Biochemist: How does a nanobody grip a surface where greasy side chains lie among carboxylates, which are costly to bury without a partner? That is the problem posed by this putative 2Fe-2S ferredoxin from Sphingomonadales.

The target sequence is MPKVTYRPVNGDAITVDAFPDMTLMEIALCNDIPGIVGLCGGICSCATCHVYIDDAWVARLPQPTGEERDMVDGLDNARPTSRLGCQVTVTDALDGLVVEVAEEA

The starting nanobody is QVQLQESGGGLVQAGGSLRLSCAASGGTFRIYAMGWFRQAPGKEREFVAASNLIVDRTYYADSVRGRFTISRDNAKNTVYLEMNSLKPEDTAVYYCAAIARDYSSSRGRYGTLFWGQGTQVTVSS

The predicted pose of the binder on its target:
């Protein structure tokens, strides 16, 4: 059963349990993680689930699609580790995944 | 503390069906997700199915997709697993799990994982 750690902009890191195949956004909404809103419901049309993947984990994730990449590239606070949380599915292989919650614009 | 009670396990012939139930009770709580895991003798506990109550999604392991259906009754804090086309390899102890916030605990700000005691499912050939 995977665990995910969220580092919010303000406050302590939050480690939560997830069922396999939940997305980072879905896990965050289940746990009221500060700074993750999911306004578009996960259809990749907004950036309210923007996170930075910890450097130790970036290579283990699938590459973002062109649509996700285009959305992220439009953000002023994008980093090479940026992902939209609705596009990252957490499997058992990602147990221990660490992400930083991105600051809203 | 949240407590989970499974029921509906038993012995069934291959190709048959069973319906498992899991009810949550105990104090003041909010359930975010409920699901099922199973453990066969000599194997690690594996994920079967889950229902996310916040975003209204269901999730299935590949080995059960199309044969098992998870559903819920939010008024009863209960999740169901309808198991069809059962195979001998489905034989296991089935555990209910919940991600829930327990408001009676000072650490109850975020959801934590709770387990049931398990119910045996045996599929004979």
């Amino acid at each position: 059963m995977p665990k995910v750690t969220y580092r919010p902009v303000n406050g302590d890191a939050i480690t939560v349990d997830a069922f396999p195949d939940m997305t980072l956004m879905e896990i965050a909404l289940c746990n009221d993680i500060p700074g993750i809103v999911g306004l578009c419901g996960g259809i990749c049309s907004c950036a309210t689930c923007h996170v930075y993947i910890d450097d130790a984990w970036v290579a283990r994730l699938p590459q973002p699609t062109g649509e996700e990449r285009d959305m992220v590239d439009g953000l002023d606070n994008a980093r090479p580790t940026s992902r939209l949380g609705c596009q990252v599915t957490v499997t058992d292989a990602l147990d221990g995944l660490v992400v930083e919650v991105a600051e809203e614009a | 503390q949240v407590q989970l009670q499974e029921s509906g396990g038993g012995l069934v012939q291959a190709g048959g069906s069973l319906r498992l139930s899991c009810a949550a009770s105990g104090g003041t709580f909010r359930i975010y997700a409920m699901g099922w895991f199973r453990q066969a003798p000599g194997k690690e506990r594996e994920f079967v199915a889950a229902s996310n109550l916040i975003v209204d999604r269901t999730y299935y392991a590949d080995s059960v997709r199309g044969r098992f259906t998870i559903s819920r009754d939010n008024a009863k804090n209960t999740v169901y697993l309808e198991m069809n086309s059962l195979k001998p390899e489905d034989t296991a102890v089935y555990y209910c799990a919940a991600i829930a916030r327990d408001y009676s605990s000072s650490r109850g700000r975020y959801g934590t994982l709770f387990w049931g005691q398990g119910t045996q499912v045996t599929v004979s050939s």

Structural biologist: Every structure and outcome here is computed, with binding judged from models of the complex rather than measured. Numbering is sequential along each chain, with no antibody scheme. Each mutant is compared with its parent, the best design so far.

Biochemist: Does Y32K, in CDR1, show enhanced affinity over the starting design?

Structural biologist: Yes, predicted affinity is enhanced, and this mutant becomes the parent. The tyrosine rests against target C30. Lysine keeps that contact and adds a salt bridge to target D32, which probably explains the gain.

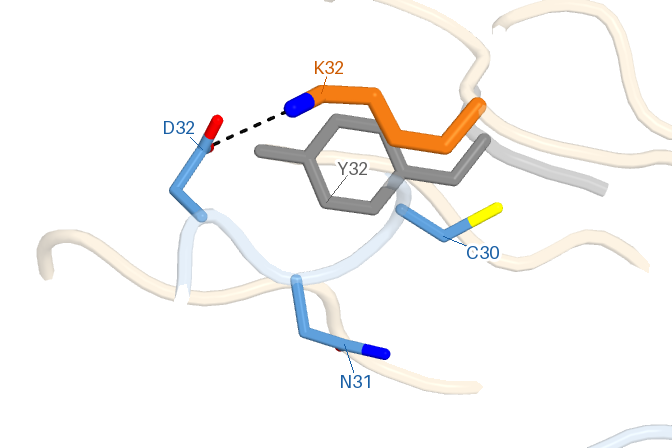
Y32K beside target C30, N31 and D32, with the old side chain gray, the new one orange and target residues blue. Each close-up shows one of several predicted models, with close polar atoms joined by dashes; the description keeps to bonds found in a majority of the models.

Biochemist: Does Y59H in CDR2, together with I99W in CDR3, help or hurt?

Structural biologist: It hurts badly in the prediction. Histidine keeps the tyrosine's hydrogen bond to target E26 and adds bonds to target D21, while tryptophan touches target D17 as well as F19. However, binder R57 loses its salt bridge to target E26, and binder I54 leaves target C30. The bulky indole may shift the binder, but neither replacement is tested alone.

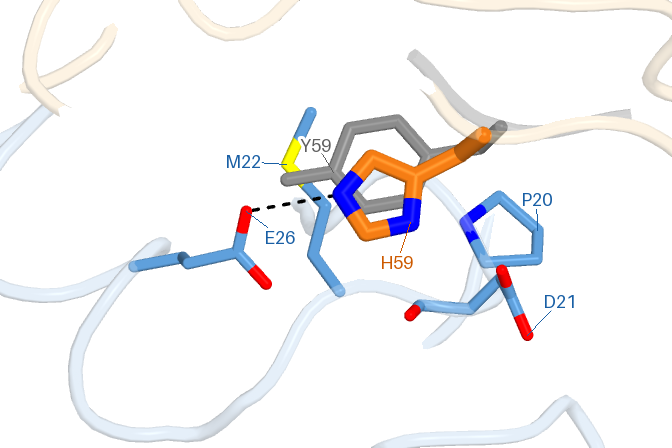
Y59H with target P20, D21, M22 and E26.

Biochemist: How would R57K, in CDR2, change engagement with the target?

Structural biologist: It leaves predicted engagement about the same, so the parent keeps arginine. Lysine gives up the packing against target E26 but preserves the salt bridge, suggesting that either cation serves.

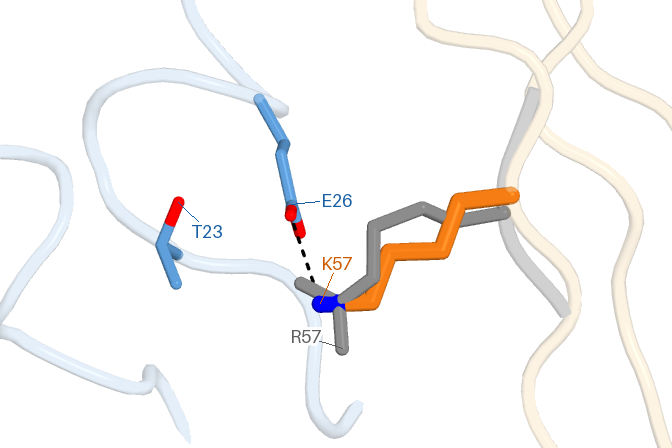
R57K near target T23 and E26.

Biochemist: Does the framework replacement A97L enhance affinity?

Structural biologist: No, modelled affinity is comparable, and alanine stays. It already touches target F19. Leucine reaches target M1 too, but the extra contact brings no evident benefit.

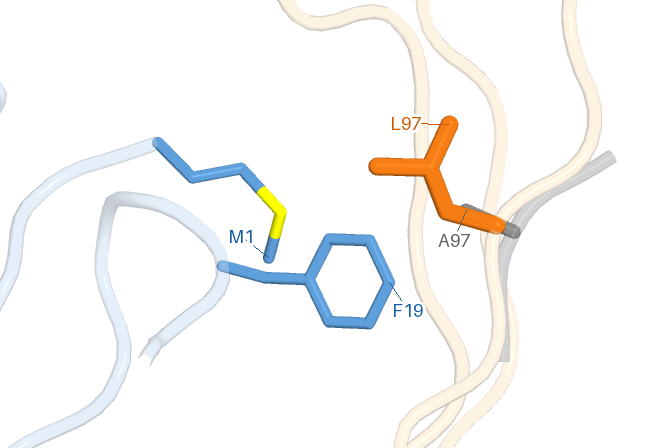
A97L beside target M1 and F19.

Biochemist: Does pairing G35Q in CDR1 with R57A help or hurt?

Structural biologist: It hurts greatly, and the prediction cannot place the binder reliably. In the parent, G35 just grazes target F19, and R57 pairs with target E26. Glutamine could crowd the ring while alanine removes the charge, but I cannot separate those effects.

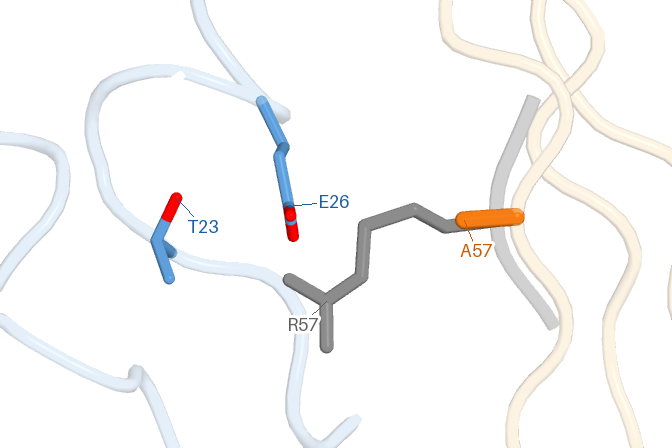
R57A near target T23 and E26, with the mutant laid onto the parent's pose.

Biochemist: How would Y110H with G111L, both in CDR3, change engagement?

Structural biologist: They sharply weaken predicted engagement. Y110 lies against target I14, whereas histidine finds no lasting partner. Leucine meets target N31, which glycine only brushes. The cost could come from lost packing, lost glycine flexibility or both.

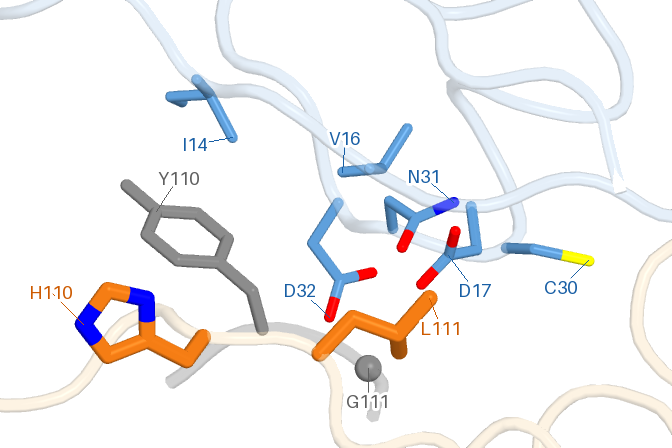
Y110H and G111L among target I14, V16, D17, C30, N31 and D32.

Biochemist: Does the mutant with G35I and R57H show enhanced affinity?

Structural biologist: No, expected affinity is greatly diminished, and no trustworthy arrangement emerges. Isoleucine adds bulk where glycine lies near target F19, and histidine, mostly neutral, is a poor substitute for arginine opposite target E26. Either could be responsible.

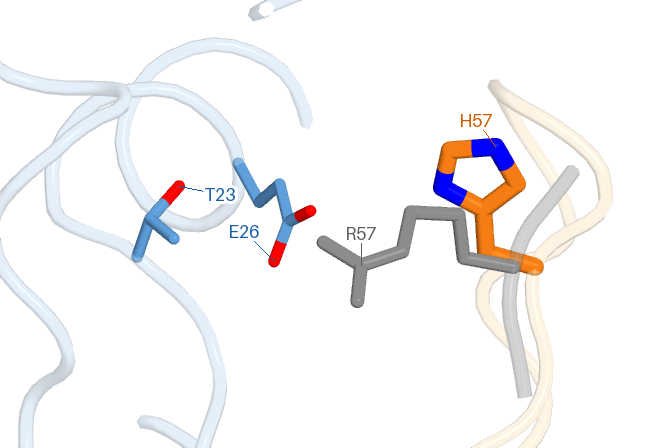
R57H near target T23 and E26, with the mutant superimposed on the parent's pose.

Biochemist: Does N52F, in CDR2, help or hurt?

Structural biologist: It hurts severely in the model. The asparagine sits against target M22, and an aromatic ring may not fit there. With no dependable complex for the mutant, that remains an inference.

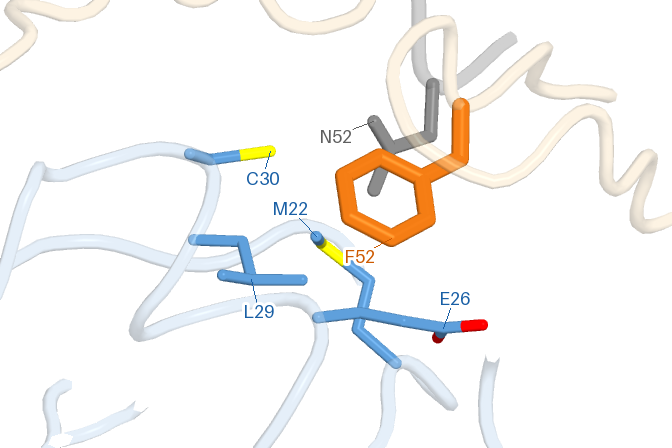
N52F with target M22, E26, L29 and C30.

Biochemist: How would Y110F change engagement?

Structural biologist: Computed engagement is essentially unchanged, so tyrosine stays. Both rings lean on target I14, which suggests that the hydroxyl contributes little.

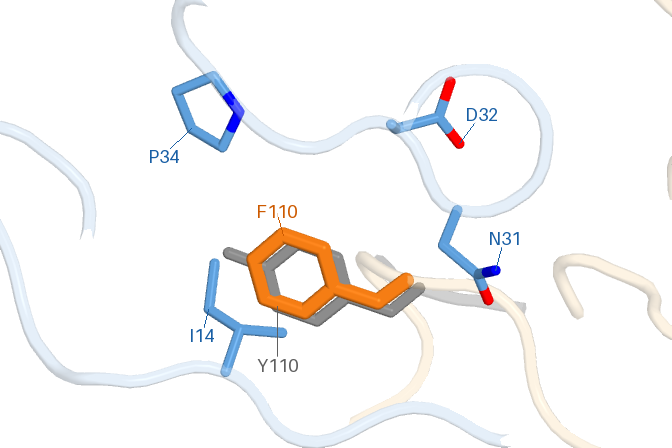
Y110F near target I14, N31, D32 and P34.

Biochemist: Does Y110M enhance affinity over the parent?

Structural biologist: No, predicted affinity is comparable, and the parent stands. Methionine also contacts target I14, so a flexible hydrophobic chain apparently does as well as a ring.

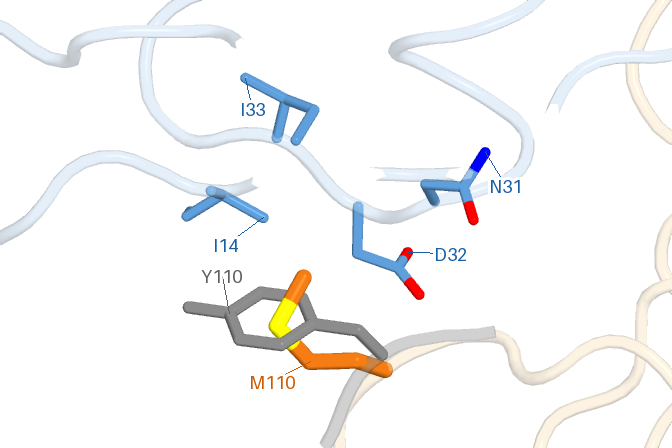
Y110M near target I14, N31, D32 and I33.

Biochemist: Does I54F, in CDR2, help or hurt?

Structural biologist: It hurts predicted binding. Isoleucine spans target L29 and C30 on a helix, while phenylalanine keeps only L29. The branched side chain may follow that surface better than a flat ring.

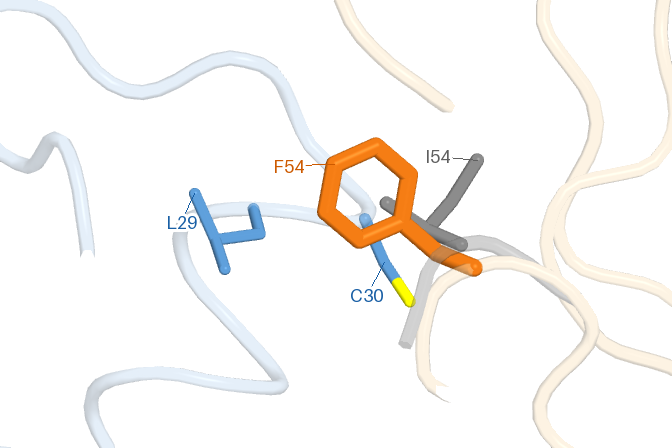
I54F beside target L29 and C30.

Biochemist: How would Y59H, combined with T112E in CDR3, change engagement?

Structural biologist: The pair strengthens modelled engagement, and both join Y32K in the parent. Like tyrosine, histidine touches target D21 and M22 and hydrogen-bonds to target E26, but it also bonds to the side chain and backbone of D21. Binder N52 gains a hydrogen bond to target E26, and binder F37 reaches target P20. Neither residue at binder position 112 makes a persistent contact. The contacts point toward histidine, but the credit belongs to the pair.

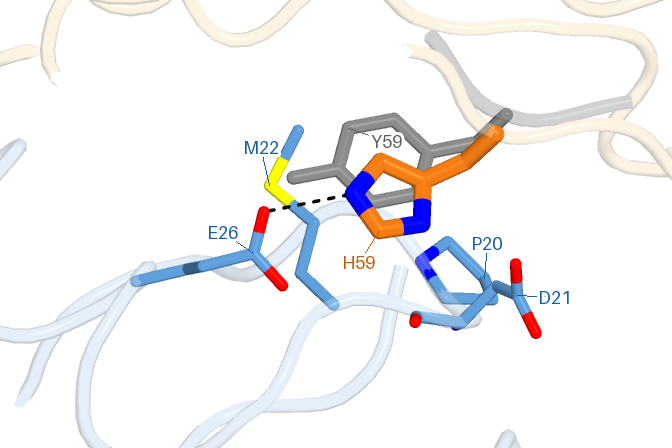
Y59H beside target P20, D21, M22 and E26.

Biochemist: Does G35V alone give enhanced affinity?

Structural biologist: No, computed affinity is greatly diminished. Valine presses on target F19, which glycine scarcely reaches. Although some contacts form elsewhere, binder A33 and F47 lose that ring, and binder F37 loses target P20. Glycine seems to leave room for the ring, which would also fit the mutants carrying G35Q and G35I.

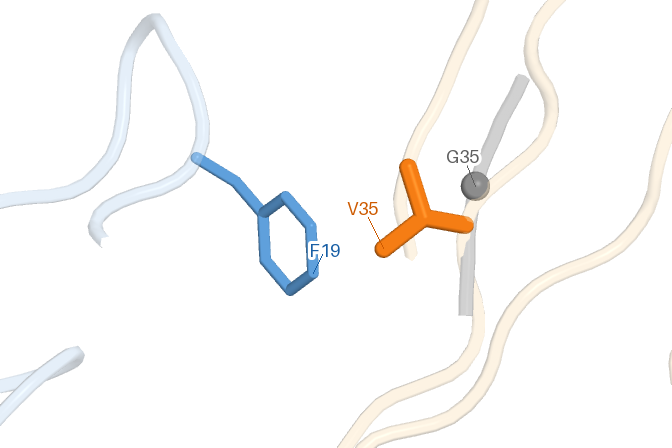
G35V next to target F19.

Biochemist: Does N52D help or hurt?

Structural biologist: It is predicted to hurt a great deal. Asparagine touches target M22 and hydrogen-bonds to target E26. Aspartate has nearly the same shape, but loses both interactions and puts a negative charge beside that glutamate, so repulsion is the likely cause.

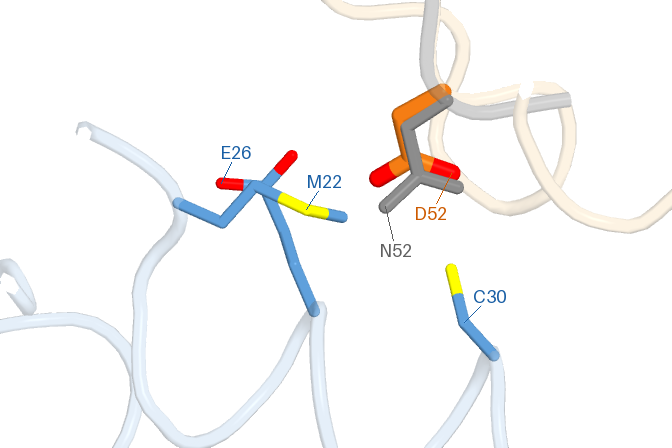
N52D with target M22, E26 and C30.

Biochemist: How would I99R with Y110D change engagement?

Structural biologist: They weaken it in the prediction. Arginine trades isoleucine's contact with target F19 for target C30, N31 and a hydrogen bond to the D17 backbone. Aspartate only skims target I14, where tyrosine makes firm contact. Binder F47 also loses target F19. Reduced hydrophobic packing is a plausible cause, though neither replacement can be singled out.

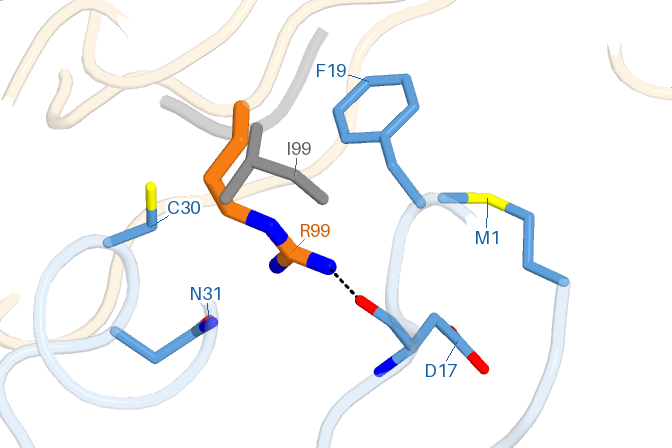
I99R among target M1, D17, F19, C30 and N31.

Biochemist: Does N52T show enhanced affinity?

Structural biologist: No, modelled affinity is diminished. Threonine retains the contact with target M22 and the bond to target E26, and also touches target C30. But binder I54 loses C30, binder F47 loses target F19, and binder H59 loses a bond to target D21. The branched side chain may unsettle its neighbors.

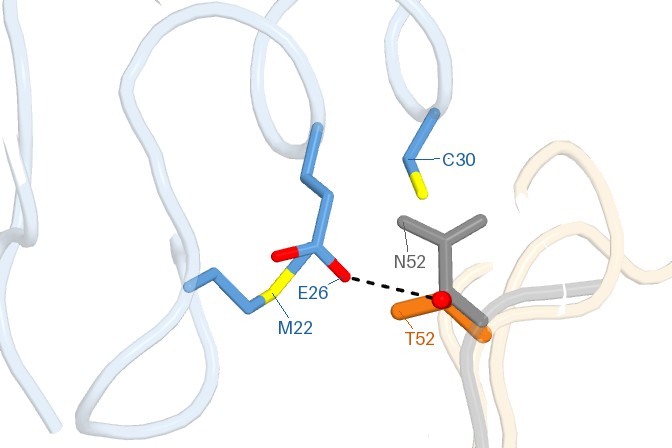
N52T with target M22, E26 and C30.

Biochemist: Does I99A help or hurt?

Structural biologist: It helps predicted binding and is carried forward. Isoleucine lies against target F19, while alanine only grazes F19 and C30. Elsewhere in CDR3, the backbones of G111 and L113 now hydrogen-bond to target D17, as G111 releases target N31 and Y110 leaves target I14. Binder I54 also moves from target C30 to L29. The smaller residue probably lets CDR3 settle against the target strand.

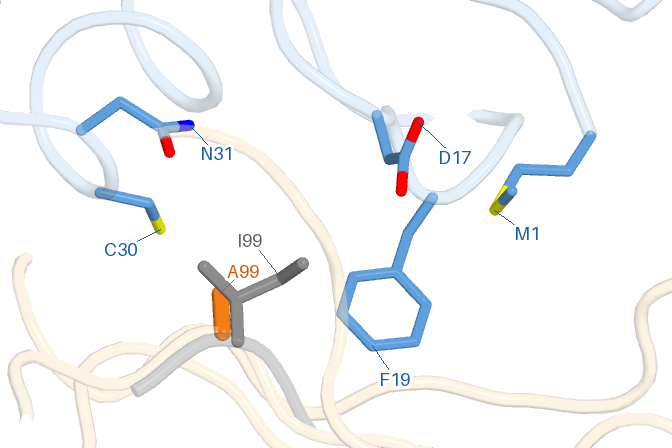
I99A among target M1, D17, F19, C30 and N31.

Biochemist: How would Y110F change engagement in this parent?

Structural biologist: Expected engagement stays about the same, and tyrosine is retained. Here it merely brushes target T15. Phenylalanine restores contact with target I14, to no clear advantage.

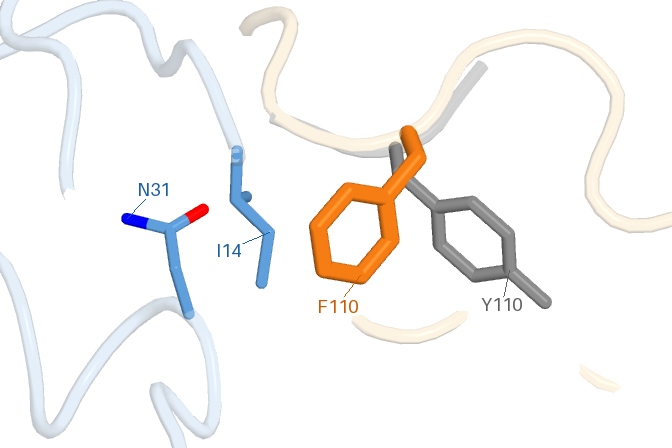
Y110F near target I14 and N31.

Biochemist: Which design comes out best overall?

Structural biologist: The one carrying Y32K, Y59H, I99A and T112E. It is predicted to bind far better than the starting nanobody, with a confidently modelled interface.

Its sequence is QVQLQESGGGLVQAGGSLRLSCAASGGTFRIKAMGWFRQAPGKEREFVAASNLIVDRTHYADSVRGRFTISRDNAKNTVYLEMNSLKPEDTAVYYCAAAARDYSSSRGRYGELFWGQGTQVTVSS

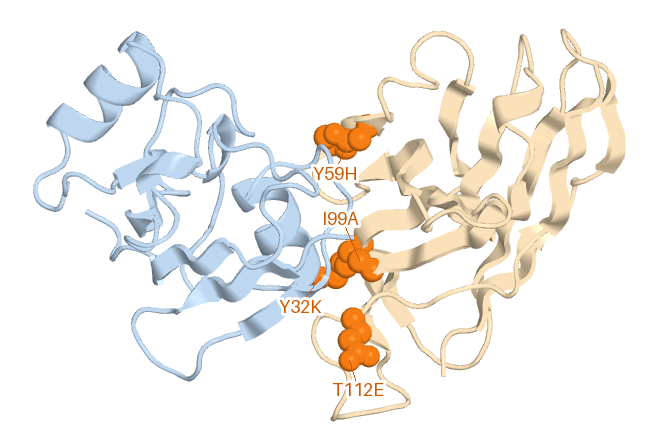
The whole final complex, with the target pale blue, the binder pale orange and side chains that differ from the start as orange spheres.

Biochemist: So what does this target want from a binder?

Structural biologist: The predictions favor a roomy hydrophobic cradle for target F19, formed by binder A33, F37, F47, A50, A97 and L113, with W115 helping to cover target M1. Glycine at binder position 35 appears to leave space for the ring, and alanine at 99 seems to let the CDR3 backbone reach target D17.

Around that cradle, they favor partners for the acids: binder K32 for target D32, arginine or lysine at 57 for target E26, and H59 for target D21 and E26, although its gain is seen only alongside T112E. Asparagine is preferred at binder position 52, beside target M22, and isoleucine at 54, against the helix. Binder position 110 accepts tyrosine, phenylalanine or methionine.

They disfavor added bulk at binder position 35, an acid, ring or branch at 52, and phenylalanine at 54. Large residues at 99, loss of the cation at 57, histidine or aspartate at 110 and leucine at 111 are also suspect, but appear only in paired replacements. An added contact is not enough here, especially when it costs the neighboring residues theirs.